Designing an antibody Fv against a DUF2577 family protein

This site posed a problem of mixed chemistry. Aromatic and aliphatic side chains from a helix and several strands lay beside acidic and basic ones, so a binder had to cover oily surface while accommodating nearby charges. The target was a DUF2577 family protein from Eubacteriales, possibly a single domain of it. All structures were modelled, and every effect on binding should be read as a prediction drawn from them.

Target sequence: MEDNPYSSFWQAIRQEIAEQRIPANVTGTVTSAAPLKIKMGNIELDQNDVKVNALLRGDDALRLGDTVLMTPRGDQQLFYVLCKVVGA

Starting Fv: VH: QVQLVESGPEMRKPGESLKISCKTSGYTFTDSKLAWVRQLPGKGLQWMGIIDPGDSDTRYHPSVQGHVTMSTDSSLTTAYLQWSSLKASDTGIYYCARNGPNFPTNFTIHSWGQGTLVTVSS VL: DIQLTQSPDSLAVSLGERATINCKSSQSLLQSFFNLNGLAWYQHKSGQPPKLLFFWAYIRQSGVSDRFSGSGSGTDFTLTIDNLQAEDVALYYCQHHFSFPLNFGQGTKLEIK

Co-folded model of the target and the binder:
């Protein structure tokens, strides 16, 4: 990573995770399925901000109201949407 | 190279309509949201709202809600700001603005048009 | 809505000295997901469009001199310009990027003393 404003932001995130001040994974809520929108607190992510686990399709596709677990990927400037989470 | 080129200066009387434009180039039009920011005489910068050209999702500052309309035309890679009935208090400079394309830059302004002077007087 | 109040409204600082501009938010700008604050700084010189200096309070935009720095958290933020140069004469604005509407501060005019 070169020194630039984007890499500085993601370096700050990596430091916060390494110091255990924030978790390595975050949750979001699907607020639109098509086009895809996911809300994390006051932050809204759209289709340009995420890549979705290929298995989240068909019967397992993301739907309005789903809670998802995501991991930030600074090297790709986006979040990976890993899975849905539900109550047990 | 990203460019935002706004339409030229406008002179109008109160009650008249106006539509100003912001032609974009150098990036994929639907990848970035566009904001409008104005500077009224003797005032600082005022964020007016933001539009997502991908789905037309539009958020207005409450102070201009119902007074202005933001729109885009993807075939022309152009954003528009329009009034159906101008007020003298609309006199000012209107900037179109391109936000960053994705998080974490997607709600900060990274490119600006040159500004359109709108003068509304009797 | 979140309001931003800058102080001072104007200041004059001698060449080579330090200029300090404050921005106070009516609500915390902390995004707890990242433990970072959603605040940006802009420079607006006469006859030019504004220029982004910082976002997330202290992340420097490309092309911004290292004489500039951003700091602060929660509701209190500071833009600092060290070794002031003549080209730094401008209006300076904070803007939050925490929640809609994305209001600017009222601006601070910086002049050479």
């Amino acid at each position: 990573m070169e020194d630039n404003p984007y890499s500085s932001f993601w370096q700050a995130i990596r430091q916060e995770i390494a110091e255990q001040r924030i978790p390595a994974n975050v949750t979001g809520t699907v607020t639109s399925a098509a086009p895809l929108k996911i809300k994390m607190g006051n932050i809204e992510l759209d289709q340009n901000d995420v890549k979705v686990n290929a298995l989240l399709r068909g019967d397992d596709a993301l739907r309005l109201g789903d809670t998802v677990l995501m991991t930030p990927r600074g090297d790709q400037q986006l979040f990976y949407v890993l899975c849905k989470v539900v109550g047990a | 190279q990203v460019q935002l080129v706004e339409s030229g200066p406008e002179m109008r009387k109160p009650g008249e309509s106006l539509k100003i434009s912001c032609k974009t180039s150098g990036y994929t039009f639907t990848d970035s949201k566009l904001a409008w920011v104005r500077q009224l005489p003797g005032k600082g910068l005022q964020w007016m709202g933001i539009i997502d050209p991908g789905d037309s999702d539009t958020r207005y500052h409450p102070s201009v809600q119902g007074h202005v309309t933001m729109s885009t035309d993807s075939s022309l890679t152009t954003a528009y700001l329009q009034w159906s009935s101008l007020k003298a208090s609309d006199t000012g400079i209107y900037y179109c603005a391109r936000n960053g394309p994705n998080f974490p830059t997607n709600f900060t302004i990274h490119s600006w048009g040159q500004g359109t002077l709108v003068t509304v007087s009797s | 809505d979140i309001q931003l109040t800058q102080s001072p409204d104007s200041l004059a600082v001698s060449l080579g000295e330090r200029a300090t501009i404050n921005c106070k938010s009516s609500q915390s700008l902390l995004q707890s997901f990242f433990n970072l604050n959603g605040l940006a700084w802009y420079q607006h010189k006469s006859g030019q469009p504004p220029k982004l200096l910082f976002f997330w309070a202290y992340i420097r935009q490309s092309g911004v001199s290292d004489r500039f720095s951003g700091s602060g958290s929660g509701t209190d933020f500071t833009l600092t310009i060290d070794n002031l140069q003549a080209e730094d004469v401008a209006l300076y604005y904070c803007q939050h990027h925490f929640s809609f509407p994305l209001n600017f501060g009222q601006g601070t005019k910086l002049e050479i003393k």

Binder residues are marked HC (heavy chain) or LC (light chain), and residues without a prefix belong to the target. Numbering runs sequentially along each chain, without an antibody scheme. Each mutant was made from, and compared with, the reference, meaning the best design up to that point.

1. HC F103L/LC I59D was far less likely to bind, by the model, and had no reliable pose. In the reference, HC F103 in CDR-H3 lay against F9, W10, I43, L45 and F79, while LC I59 in CDR-L2 covered P5, S8 and F9. Shrinking the first and charging the second could each have spoiled nonpolar packing, but their effects were not separated.

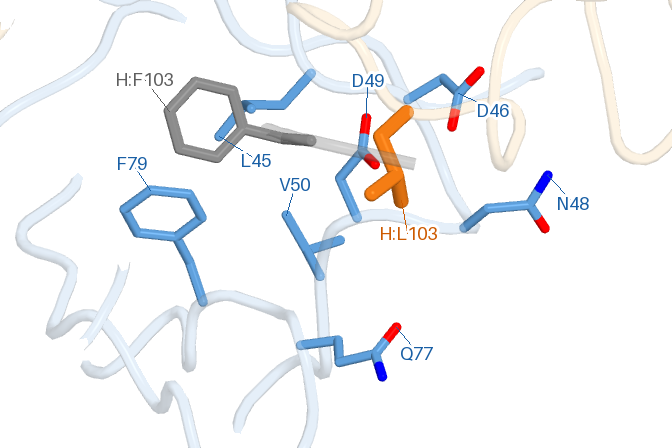
HC F103L, laid onto the earlier pose near L45, D49 and F79, with the old side chain gray, the new one orange and target residues blue. The close-ups each come from a single predicted structure, whose polar contacts are dashed; the text follows the consensus of the predictions, so the two can differ.

2. With HC I109A/LC G38L, predicted affinity was much lower, and the Fv found no settled position. Neither original residue, in CDR-H3 and CDR-L1 respectively, touched the target consistently, so contacts did not explain the loss. Removing bulk at one position or adding it at the other may have distorted the loops.

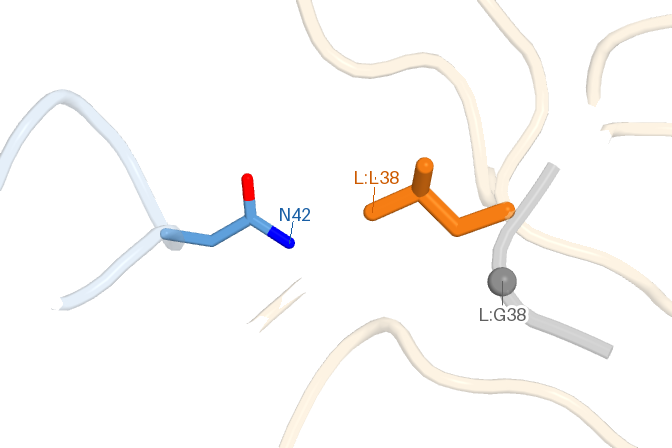
LC G38L, shown with N42.

3. LC Y58F left the modelled interaction about as strong as before. The CDR-L2 tyrosine had only grazed A12, and phenylalanine sat more closely against it. The hydroxyl seemed dispensable, but the closer contact brought no evident gain, and the replacement was not kept.

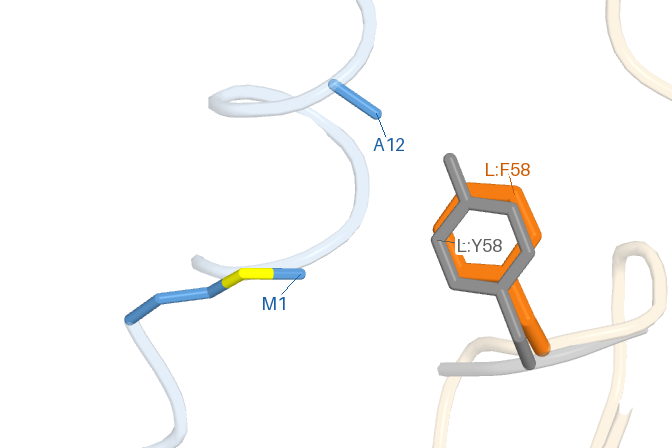
LC Y58F, shown with M1 and A12.

4. HC K33F/P101N made the modelled interaction much weaker, with no dependable pose. HC K33 in CDR-H1 had brushed D46, and HC P101 in CDR-H3 had brushed N48. Such light contacts explained little, although losing a positive charge beside an acid, or a proline's restraint on the loop, could have mattered.

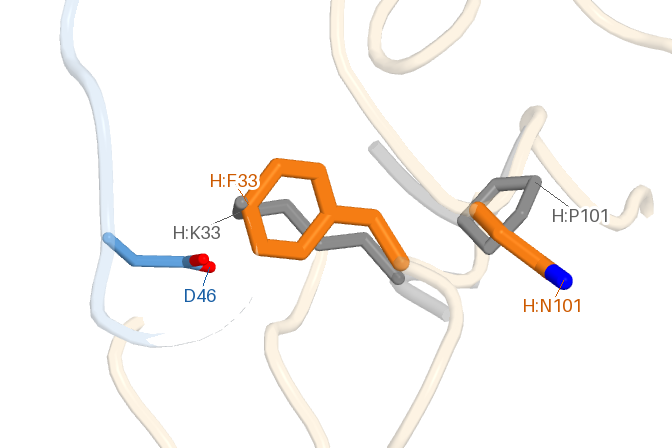
HC K33F/P101N, laid onto the earlier pose near D46.

5. Predicted affinity was far lower for HC P104K/LC S32Y, whose placement was uncertain. HC P104 had rested against the rings of Y6 and F9, a setting that probably suited compact proline better than flexible, charged lysine. However, LC S32 in CDR-L1, which skimmed I22, became much bulkier in the same mutant and may have contributed.

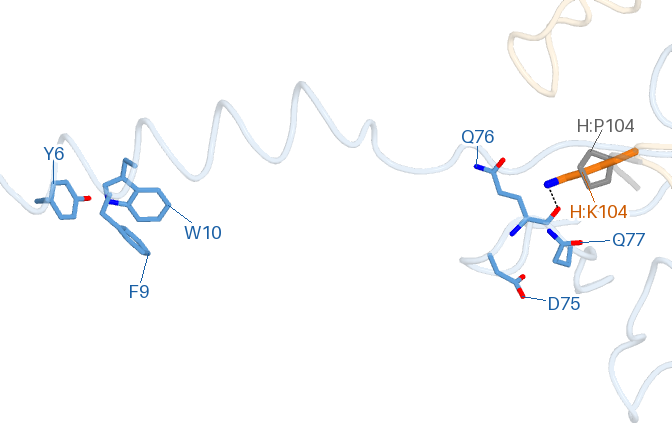
HC P104K, shown with Y6, F9 and W10.

6. HC D52L/LC L36S was less likely to bind, by the model, and could not be placed reliably. HC D52 in CDR-H2 had sat near the like charge of D46, while LC L36 in CDR-L1 lay against F9 and A12. Any relief of repulsion may have been outweighed by serine's poorer cover of the helix, though neither replacement was tested alone.

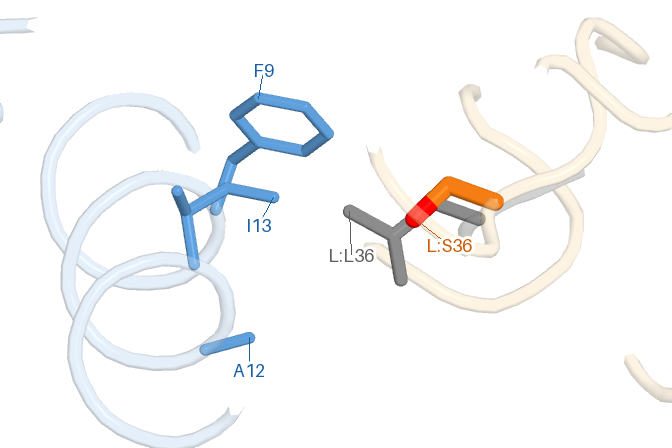
LC L36S, shown with F9, A12 and I13.

7. LC F34N lowered predicted affinity sharply and left the pose unresolved. The CDR-L1 phenylalanine had nestled among I13, M40, I43 and F79. An amide would give up hydrogen bonds to water there and find few substitutes, which suggested that this position needed a nonpolar side chain.

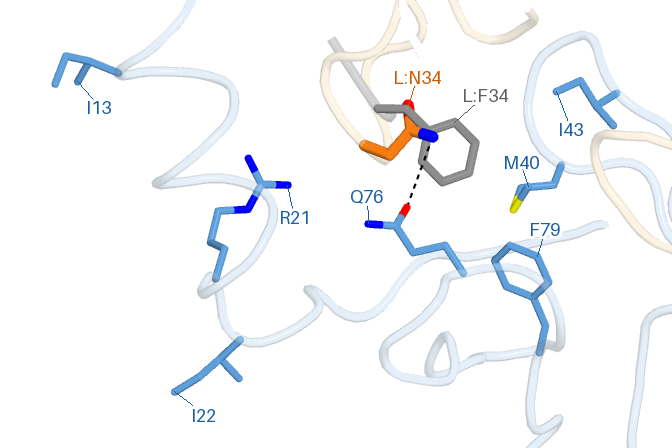
LC F34N, shown with I13, M40, I43 and F79.

8. LC S62Y strengthened the modelled interaction and became the reference. Serine at this CDR-L2 position had hardly reached P5, whereas tyrosine lay against both N4 and P5. Aromatic rings pair well with proline, and the added cover at the start of the helix probably explained the gain, despite looser contact between LC F98 and N42.

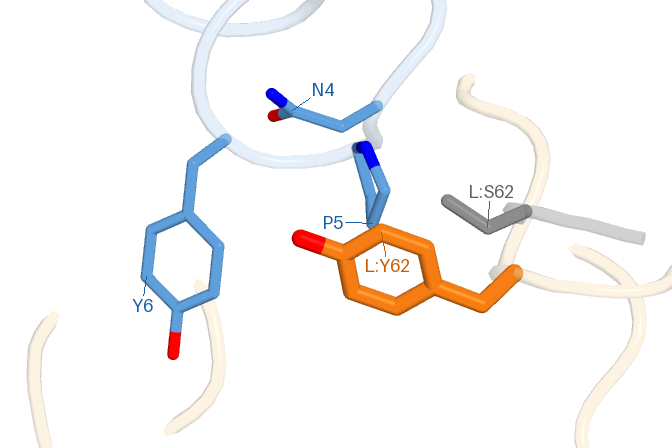
LC S62Y, shown with N4, P5 and Y6.

9. LC L36F gave lower predicted affinity. The ring kept leucine's contacts with F9 and A12 and also reached I13. Next door, LC N35 gained a hydrogen bond to the backbone of R21 but stopped lying against E16. The larger side chain may have shifted the loop, so that touching more of the target did not mean fitting it better.

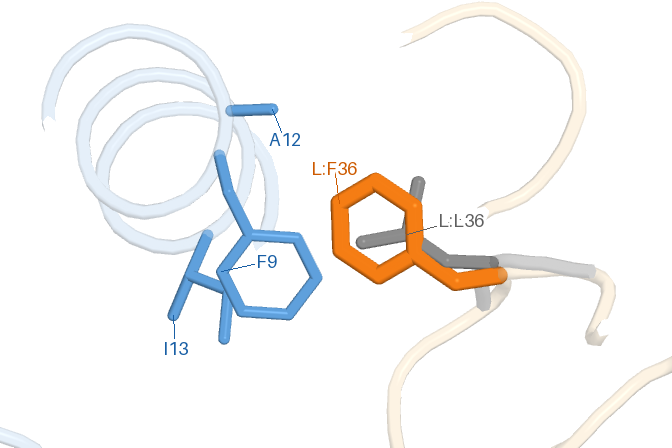
LC L36F, shown with F9, A12 and I13.

10. The modelled interaction became much weaker with HC N102S/F103Y, and no clear pose emerged. HC N102 had hydrogen-bonded to Y6, while HC F103 filled the hydrophobic patch around F9, W10 and L45 and made a backbone hydrogen bond with D49. Serine may have been too short to reach Y6, or tyrosine's hydroxyl may have been costly to bury.

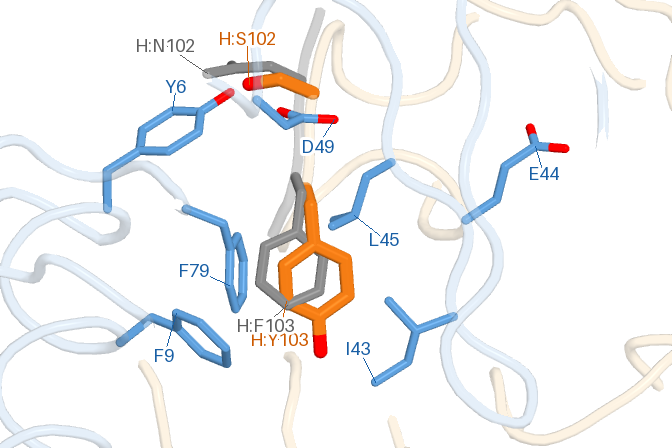
HC N102S/F103Y, shown with Y6, F9, L45 and D49.

11. By the model, LC Q31I was less likely to bind. Both glutamine and isoleucine at this CDR-L1 position rested on I43, so the contacts did not account for the difference. A hydrophobic neighbour was evidently not enough reason to make the side chain more hydrophobic.

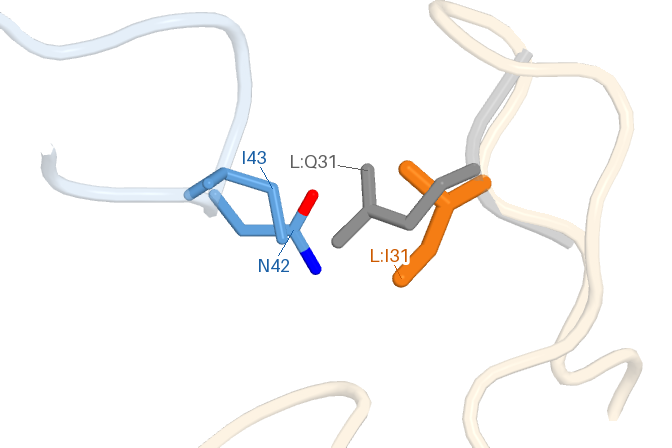
LC Q31I, shown with N42 and I43.

12. Predicted affinity was essentially unchanged by HC N106S/LC Y58R. HC N106 in CDR-H3 had hydrogen-bonded to the backbone of E44, whereas serine only brushed D49. Arginine at LC 58 remained as marginal to A12 as tyrosine had been. Meanwhile, E44 switched its salt bridge from HC K33 to HC R59. The changes may have been minor or may have cancelled, and neither replacement was kept.

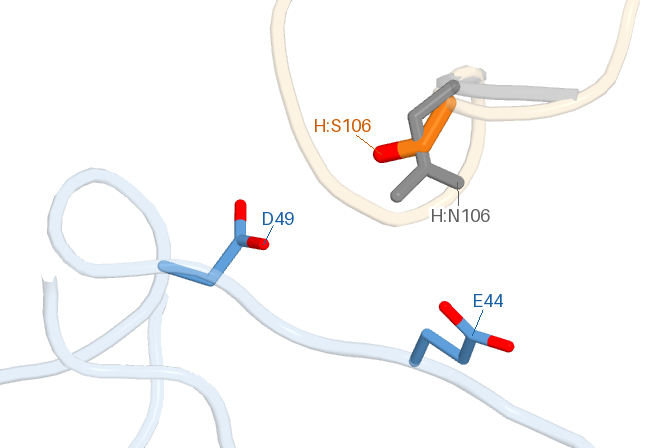
HC N106S, shown with E44 and D49.

13. HC F103K was much less likely to bind, by the model, and lacked a trustworthy pose. Although acidic residues lay nearby, the phenylalanine's side-chain partners were mainly hydrophobic, including F9, W10, I43, L45 and F79. Lysine probably failed to fill that space while bringing a charge into it. This single replacement showed that the position mattered in its own right.

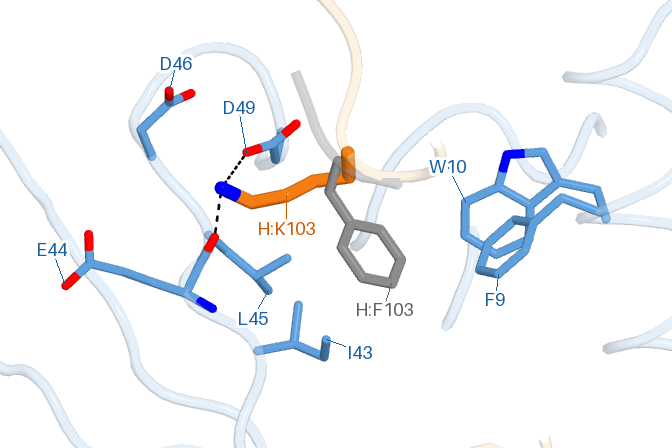
HC F103K, shown with F9, W10, I43, L45 and D49.

14. LC L36V greatly weakened the modelled interaction, leaving no well-defined complex. Valine is nonpolar but shorter than leucine and branched nearer the backbone, so it may not have reached F9 and A12. Together with the phenylalanine result, this pointed to a requirement for leucine's particular size and shape.

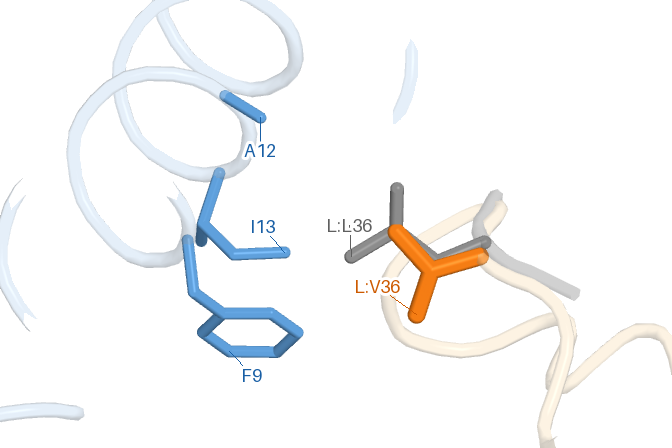
LC L36V, shown with F9, A12 and I13.

15. HC N102R raised predicted affinity and was carried forward with LC S62Y as the reference. Asparagine's hydrogen bond to Y6 gave way to arginine lying against that residue, plausibly because its long chain and flat guanidinium suit an aromatic ring. E44 again switched from HC K33 to HC R59, but that had also happened without benefit in mutant 12.

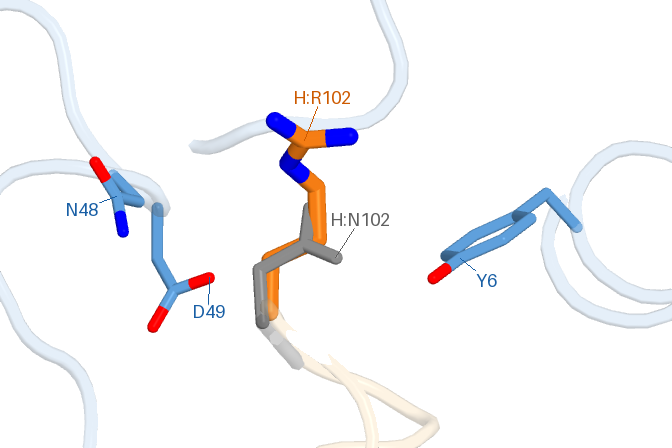
HC N102R, shown with Y6, N48 and D49.

16. LC F98Y was about as likely to bind as the reference, by the model. Either ring at this CDR-L3 position made only glancing contact with N42. The hydroxyl apparently found no useful partner, and phenylalanine was retained.

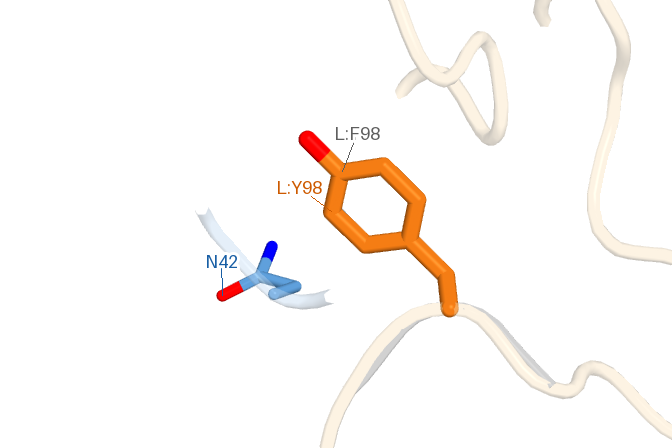
LC F98Y, shown with N42.

17. With LC F33T/F34V, the modelled interaction grew stronger, and this mutant became the reference. At LC 33, threonine kept contact with M40 but gave up V26 and G41. At LC 34, valine kept I13 and I43 but gave up M40 and F79. Elsewhere, LC W56 reached I43 and LC F98 settled back against N42. Smaller side chains may have let the light chain seat better, though neither replacement could be credited alone. Unlike asparagine, valine kept LC 34 nonpolar.

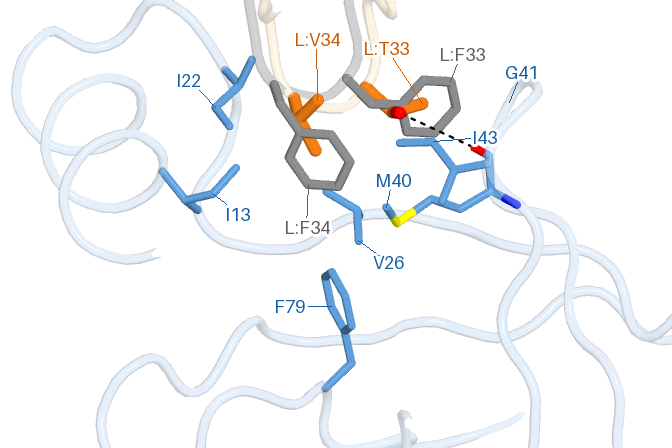
LC F33T/F34V, shown with I13, V26, M40, I43 and F79.

18. LC Q31R/L36Y had far lower predicted affinity and no convincing pose. It put a charge where glutamine had met I43, and a large, hydroxyl-bearing ring where leucine had met F9 and A12. Both positions had already responded poorly to single replacements, so either could have been responsible.

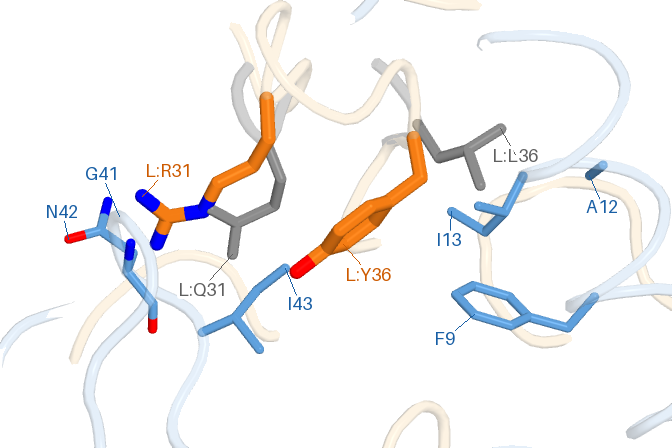
LC Q31R/L36Y, laid onto the earlier pose near F9, A12 and I43.

The best design overall was mutant 17, which carried HC N102R and LC F33T/F34V/S62Y. Its predicted affinity was far higher than that of the starting Fv, and its interface was modelled with confidence.

Final Fv: VH: QVQLVESGPEMRKPGESLKISCKTSGYTFTDSKLAWVRQLPGKGLQWMGIIDPGDSDTRYHPSVQGHVTMSTDSSLTTAYLQWSSLKASDTGIYYCARNGPRFPTNFTIHSWGQGTLVTVSS VL: DIQLTQSPDSLAVSLGERATINCKSSQSLLQSTVNLNGLAWYQHKSGQPPKLLFFWAYIRQYGVSDRFSGSGSGTDFTLTIDNLQAEDVALYYCQHHFSFPLNFGQGTKLEIK

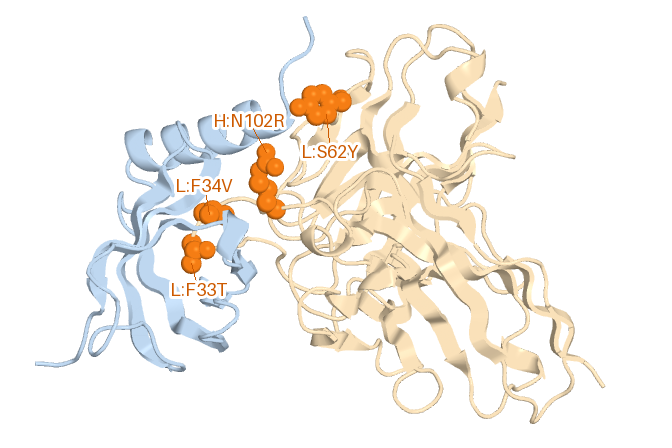
The whole final complex, with the target pale blue, the binder pale orange and the side chains that differ from the start as orange spheres.

The predictions favored well-fitted nonpolar cover of the target's helix and adjoining strands. That meant phenylalanine at HC 103 against F9, W10, I43, L45 and F79, leucine at LC 36 against F9 and A12, and a nonpolar residue at LC 34 against I13 and I43, where valine served well alongside threonine at LC 33. Glutamine was preferred at LC 31. HC P104 and LC I59 also covered the helix, though neither was varied alone. Near the start of that helix, the model rewarded broad side chains, with tyrosine at LC 62 on N4 and P5, and arginine at HC 102 on Y6.

Complementary charges bordered this core in the best design: HC D52, D55 and D57 paired with K37, HC K33 with D46, and HC R59 with E44. Their separate contributions were not established, and the replacements tried at LC 58 and LC 98 made little difference. The predictions argued against charged or polar side chains at HC 103 and LC 34, against resizing LC 36, and against assuming that more contacts meant a better fit.